Target, arsenate reductase: MLKIYGIKNCNSMKKAFDALNAKGLSYEFHDYKKQGIDAKTLQDWLEKIGAETILNKKGTTWRKLSPEQQAFALTSEANLIETIIAQPSLIKRPVLKTSEGYVVGFDEAAYQQLSS

Starting minibinder: SREKRRRQAEALFGILKEIGERARERARRARRRLREGEGITRAEVRELFNTAKISFAVLEEAARKYRGFVDPSLVREIRRELEEAIRILRRLLS

The two are predicted to dock like this:
């Protein structure tokens, strides 16, 4: 079972949806903006994927945080989780959960290797 | 990994260096504004003071977490800047 997380109306999400649809793969979509994200999911992602891969430091959401907010977020896992729950747009998109692991960001080669 | 921790330390202490410099500059500016009669509220000084104290706590936690991955002289520099800011602002509030 595939699960894709992200935000609608984003080029990387459209590419991901198109790639999955073109292969006829079924999936569940989790919209960060409508549903948020819970601490348990983030704990799992930080353990299995890592903060450097999950956290979108190049987006406007991160750049609009004060330096104090950024340092707070980077000091501990608990602080990072709290910060992301308050602003889920800080997560890179898409995050694709497969039976074998995670693909973070749109990776055309990885999406082409998916099987039903 | 050890390289991953080093990169994390570089990112965090880069931000903390900016925080230290800003805190000192803002504290000195607040003191100058008071001396020159340009007006500064007690609420503004209190906010600067609280921010500097929080930043100091973050620095100390970060320094413990990344011991061995950050140049101790950089940590001392940031600490000195935050301590100066706190000292100035506490005096303005007293």
């Amino acid at each position: 079972m595939l699960k894709i997380y992200g935000i609608k109306n984003c080029n990387s999400m459209k590419k991901a949806f198109d790639a999955l649809n073109a292969k006829g793969l079924s999936y569940e979509f989790h919209d960060y903006k409508k549903q948020g994200i819970d601490a348990k999911t983030l704990q799992d992602w930080l353990e299995k994927i890592g903060a450097e891969t999950i956290l979108n430091k190049k987006g406007t959401t991160w750049r609009k945080l004060s330096p104090e907010q950024q340092a707070f977020a980077l000091t501990s896992e608990a602080n990072l989780i709290e910060t992301i729950i308050a602003q889920p747009s800080l997560i890179k998109r898409p995050v694709l959960k497969t039976s074998e692991g995670y693909v973070v960001g749109f990776d055309e080669a990885a999406y082409q290797q998916l099987s039903s | 990994s050890r390289e991953k921790r080093r990169r994390q330390a570089e990112a965090l202490f880069g931000i903390l260096k900016e925080i230290g410099e800003r805190a000192r500059e803002r504290a000195r500016r607040a003191r100058r504004r008071l001396r020159e009669g340009e007006g500064i509220t007690r609420a503004e000084v209190r906010e600067l003071f609280n921010t500097a104290k929080i930043s100091f706590a973050v620095l100390e936690e970060a320094a413990r977490k990344y011991r061995g991955f950050v140049d101790p002289s950089l940590v001392r520099e940031i600490r000195r800047e935050l301590e100066e800011a706190i000292r100035i602002l506490r005096r303005l509030l007293s």

All structures and binding outcomes here are computed predictions, not assay measurements.

## Step 1: A11E

With A11E in its first helix, the binder is predicted to bind much more tightly than the starting design. A11 only grazes target K57, whereas the longer glutamate forms a salt bridge with that lysine and rests against target L74. Binder R26 also gains a salt bridge to target E68. Pairing the lysine with an opposite charge is the likely main benefit, and this variant becomes the current lead.

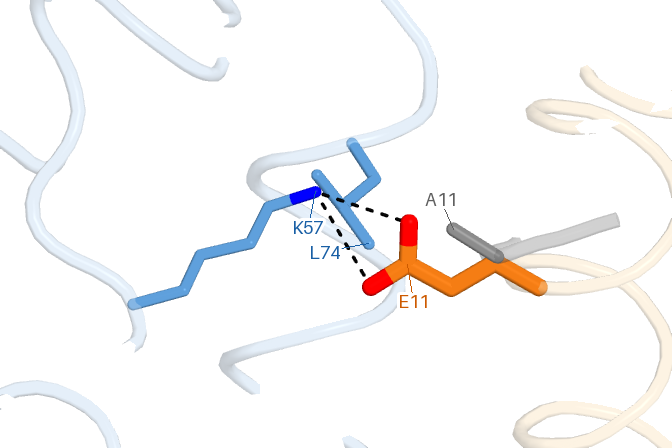
A11E beside target K57 and L74, with the old side chain in gray, the new one in orange and target residues in blue. Throughout, dashed lines are the polar contacts of just the one model drawn; some don't hold up in repeat predictions, and the text doesn't count them.

## Step 2: I19V and K65R

Computed binding goes down with I19V and K65R, so neither is kept. The binder adopts a different pose, in which V19 lacks the contacts I19 makes with target P67 and E68. In the second helix, K65 hydrogen-bonds to the backbone of target T75, but R65 lies against target R63, bringing two positive charges together. Either substitution could be responsible.

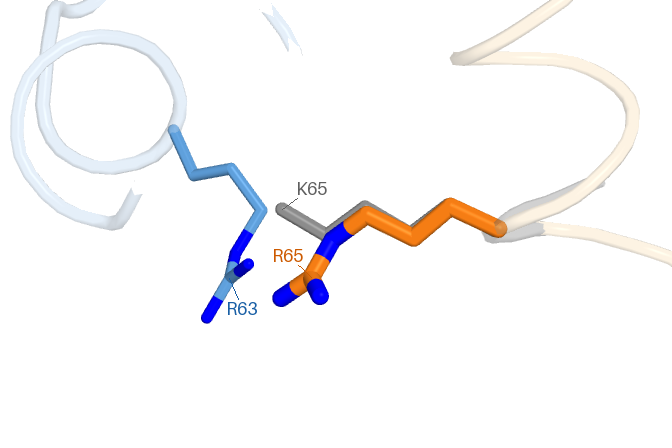
K65R and target R63, with the old binder superimposed on the new pose.

## Step 3: K4Y, I19A and I54K

Combining K4Y, I19A and I54K gives a better predicted binder, and all three pass into the current lead. Y4 touches target E52 as the lysine does, A19 still meets target P67 and E68, and neither residue at position 54 makes a lasting target contact. Binder I15 extends its packing to target Q70 and A71, while L12 loses target L74 and R26 loses its salt bridge. The first helix may settle a little differently, but these mixed changes do not clearly explain the gain.

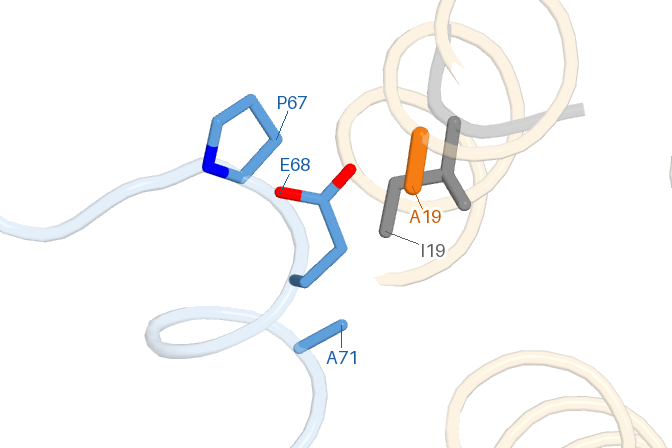
I19A with target P67, E68 and A71.

## Step 4: I15S, A19K and E61N

Predicted affinity decreases sharply with I15S, A19K and E61N, and the set is dropped. The variant cannot be placed reliably on the target, so its contacts are unknown. In the current lead, I15 covers target P67, Q70 and A71, A19 sits against target P67 and E68, and E61 touches target T75. Serine would remove much of the nonpolar surface at position 15, although the other substitutions may matter too.

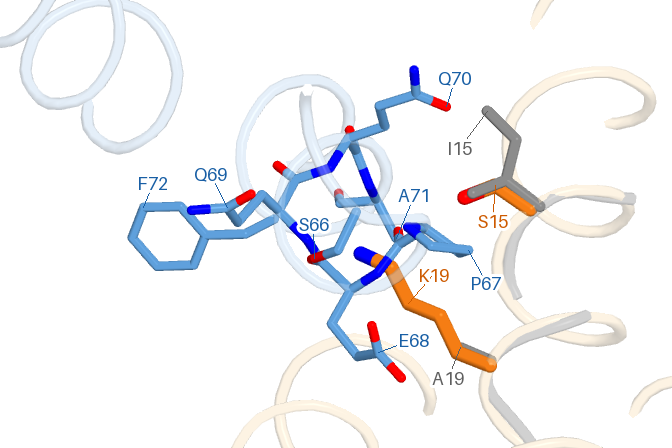
I15S and A19K overlaid on the earlier design's pose, near target residues S66 to F72.

## Step 5: E18F, A19F and R22N

The variant carrying E18F, A19F and R22N is a far poorer predicted binder than the current lead, which stays in place. No dependable binding pose emerges. All three original residues contact target P67, and R22 also forms a salt bridge with target E68. Asparagine cannot keep that charge pair, and two aromatic rings may crowd the proline.

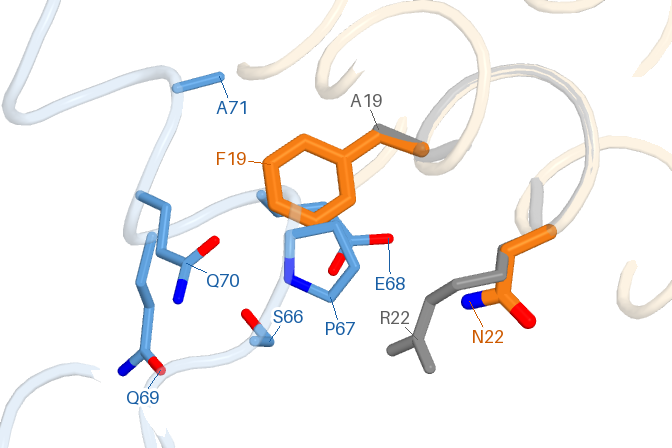
A19F and R22N overlaid on the earlier design's pose, near target residues S66 to A71.

## Step 6: L16E and R22V

Together, L16E and R22V are predicted to be very harmful and are not retained. E16 still contacts target A71, but it brings a charge to a methyl side chain that cannot compensate for it. V22 hardly reaches target P67 and gives up the arginine's salt bridge to target E68. Binder V58 also loses target T75, so there are several plausible causes.

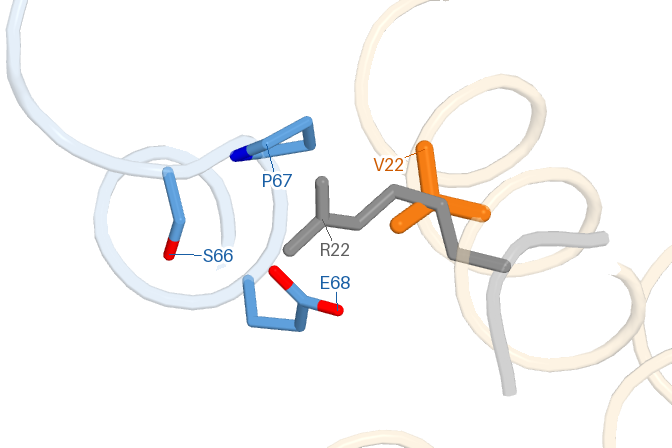
R22V with target S66, P67 and E68.

## Step 7: L12I

L12I alone sends computed binding far down, and the current lead keeps its leucine. L12 rests on target A71, whereas I12 contacts target L74 instead. The two side chains are equal in size and both nonpolar, which points to shape as the cause. Isoleucine branches closer to the backbone and may be unable to fit over the alanine in the same way.

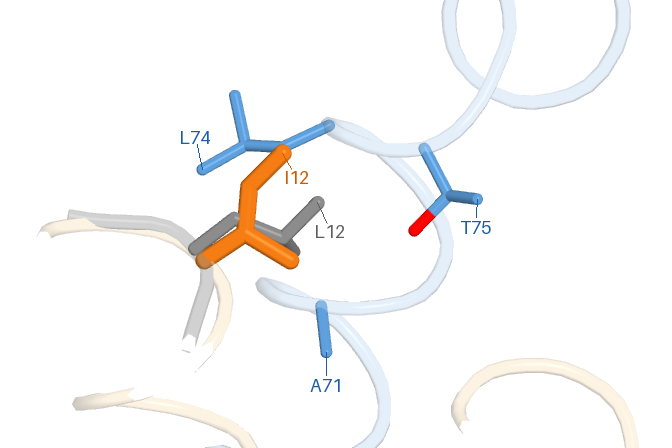
L12I with target A71, L74 and T75.

## Step 8: E11Q

The E11Q variant is predicted to bind more weakly, so E11 stays. Glutamine preserves the contact with target L74 and still reaches target K57, but a hydrogen bond and packing replace the salt bridge. Because the two side chains are so alike in shape, the comparison suggests that the negative charge itself contributes.

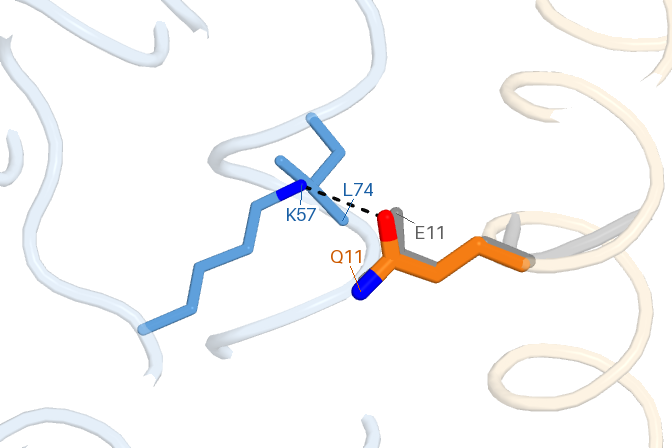
E11Q with target K57 and L74.

## Step 9: E18D and V58I

With E18D and V58I, predicted affinity decreases greatly, and both are set aside. The shorter D18 still touches target P67, although neighbouring binder A19 no longer does. V58 lies against target A71, F72 and T75, while I58 keeps A71 and F72 but loses T75. These conservative changes may disturb a close fit, though the contacts only partly account for so large a drop.

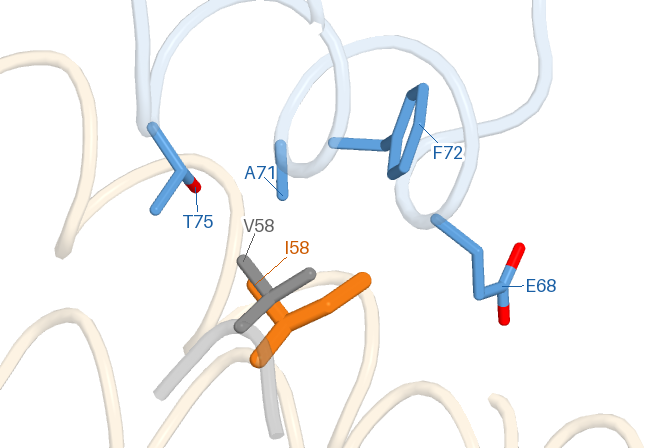
V58I with target E68, A71, F72 and T75.

## Step 10: L12Q, L16M and E18V

L12Q, L16M and E18V make a much poorer predicted binder, leaving the current lead unchanged. In place of leucine's packing on target A71, Q12 hydrogen-bonds to that residue's backbone and to target T75, and touches target L74. M16 retains only a marginal contact with target A71, V18 stays on target P67, and binder V58 loses target T75. The new hydrogen bonds apparently do not make up for the lost nonpolar packing, perhaps because polar groups must shed water to form them.

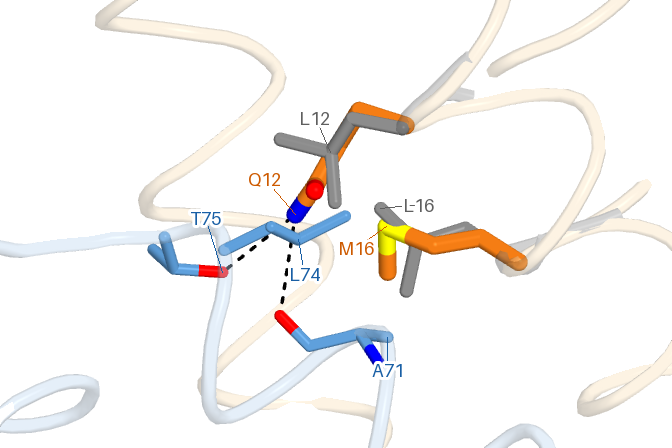
L12Q and L16M with target A71, L74 and T75.

## Step 11: K65F

On its own, K65F is predicted to be strongly harmful, and the lysine is retained. A phenyl ring cannot reproduce the hydrogen bond from K65 to the backbone of target T75, and it merely brushes that residue. Binder Q8 and Y66 gain hydrogen bonds to the backbone of target L74, but E18 and A19 lose target P67, and A19 also loses target E68. These distant changes suggest that K65 helps set how the whole binder sits.

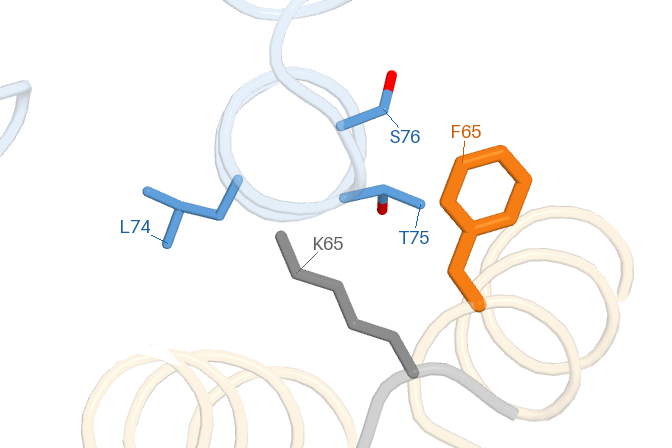
K65F with target L74, T75 and S76.

## Step 12: L12F

Computed binding goes down steeply with L12F, which is discarded. The ring keeps leucine's contact with target A71 and spreads onto target L74 and T75. Meanwhile, binder E11 loses target L74 and V58 loses target F72, so the larger side chain probably gains contact at its neighbours' expense. Taken with L12I, this suggests that the site needs leucine's shape as well as its hydrophobicity.

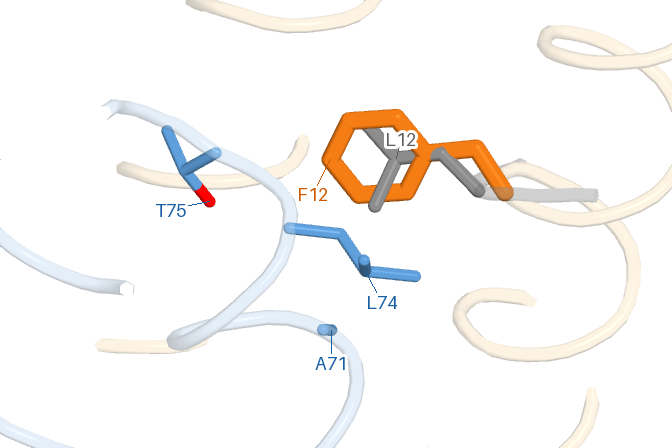
L12F with target A71, L74 and T75.

## Step 13: E11M, L12I and A19K

A design with E11M, L12I and A19K is predicted to bind far more weakly and is not carried forward. Its placement on the target is uncertain, so any explanation rests on the old contacts. Methionine cannot form the salt bridge from E11 to target K57, L12I is already unfavorable alone, and lysine adds length and charge where A19 meets target P67 and E68.

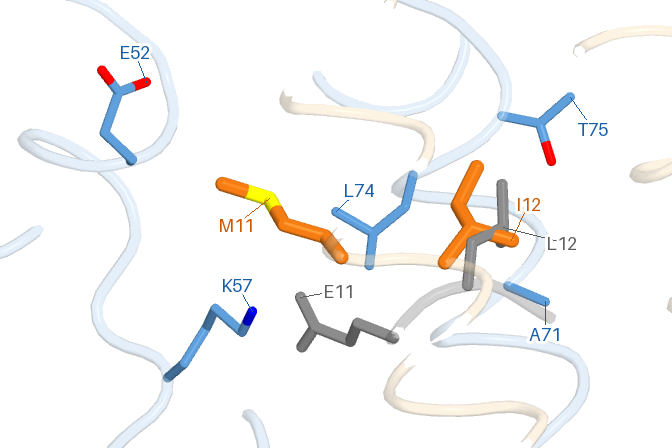
E11M and L12I overlaid on the earlier design's pose, with target E52, K57, A71, L74 and T75.

## Step 14: L16F and A19V

Predicted affinity increases with L16F and A19V, and this variant becomes the current lead. Both positions keep their partners: F16 lies on target A71, and V19 on target P67 and E68. Binder L12 regains target L74, while V58 loses target A71. Somewhat larger nonpolar side chains may fill the interface better, although neither can be credited separately. Valine's acceptance here also hints that K65R is the problem in step 2, though the surrounding sequence differs.

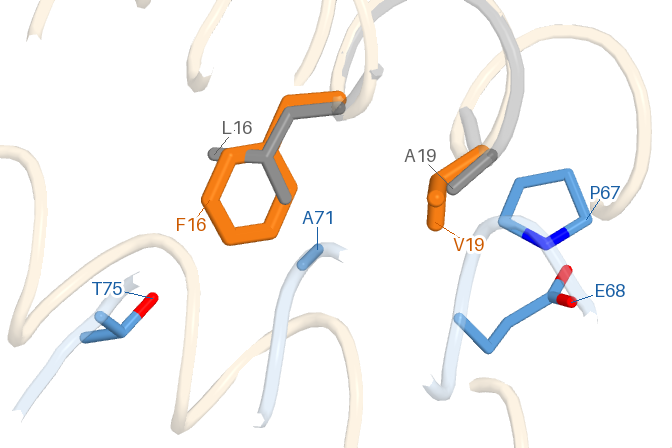
A19V and L16F with target P67, E68, A71 and T75.

## Step 15: Y4F

Y4F is predicted to be harmless, with computed binding about the same, and the current lead keeps Y4. The tyrosine now only skims target E52, while phenylalanine packs against it. Neither the hydroxyl group nor the closer contact appears to matter much.

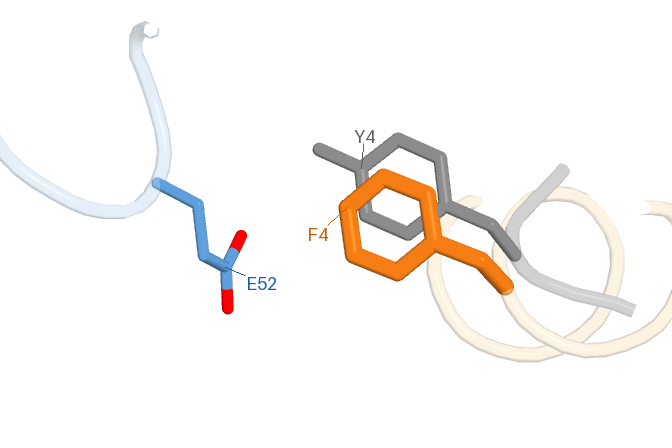
Y4F with target E52.

## Step 16: Y4E, K54M and E61Y

Y4E, K54M and E61Y bring a large decrease in predicted affinity, and none is adopted. The modelled complex is too uncertain to assign new contacts. In the current lead, Y4 is near target E52, K54 now rests on target F72, and E61 meets target T75. E4 could repel the target glutamate, and Y61 may be too bulky for its site, but the three effects cannot be separated.

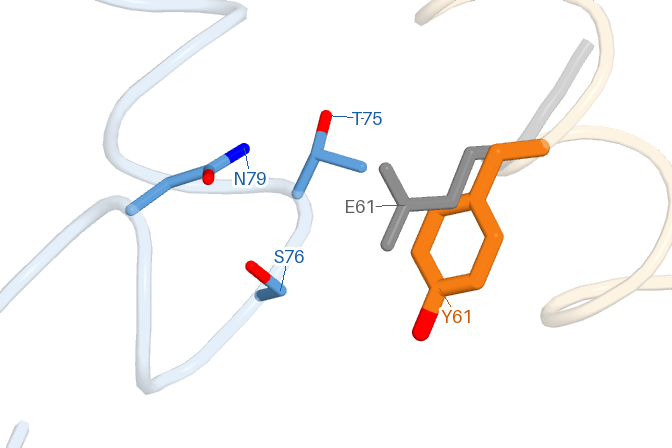
E61Y overlaid on the earlier design's pose, with target T75, S76 and N79.

## The final design

The best predicted binder in the series is the variant from step 14. It carries K4Y, A11E, L16F, I19V and I54K relative to the starting design and is predicted to bind much more tightly.

Final sequence: SREYRRRQAEELFGIFKEVGERARERARRARRRLREGEGITRAEVRELFNTAKKSFAVLEEAARKYRGFVDPSLVREIRRELEEAIRILRRLLS

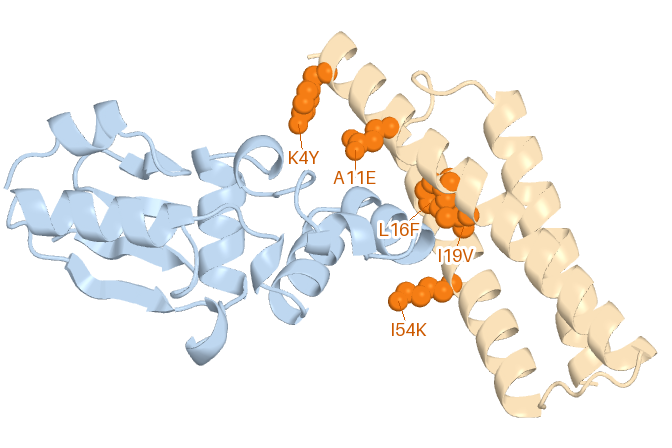
The whole final complex, with the target in pale blue, the binder in pale orange and side chains that differ from the start as orange spheres.

## What the target wants from a binder

The predictions favor two binder helices packed against the target helix from P67 to T75, supported by a few polar contacts. The clearest evidence comes from single substitutions. These favor glutamate at binder position 11 to pair with target K57, leucine at 12 to fit target A71 and L74, and lysine at 65 to hydrogen-bond to the backbone of target T75.

Combined substitutions give less certain guidance. In the binder's first helix, they favor nonpolar I15, F16 and V19 over target P67 to A71, with E18 against target P67 and R22 paired with target E68. In the second helix, the best design places T51 on target E68, and K54, V58 and E61 across target F72 and T75. Binder position 4 accepts either tyrosine or phenylalanine.

The predictions argue against neutralizing binder position 11, changing the branching or bulk at 12, or replacing K65 with phenylalanine. More tentatively, they disfavor polar residues at 12, 15 and 16, lysine or phenylalanine at 19, and loss of R22. New contacts are no guarantee of tighter predicted binding when they displace packing that already fits.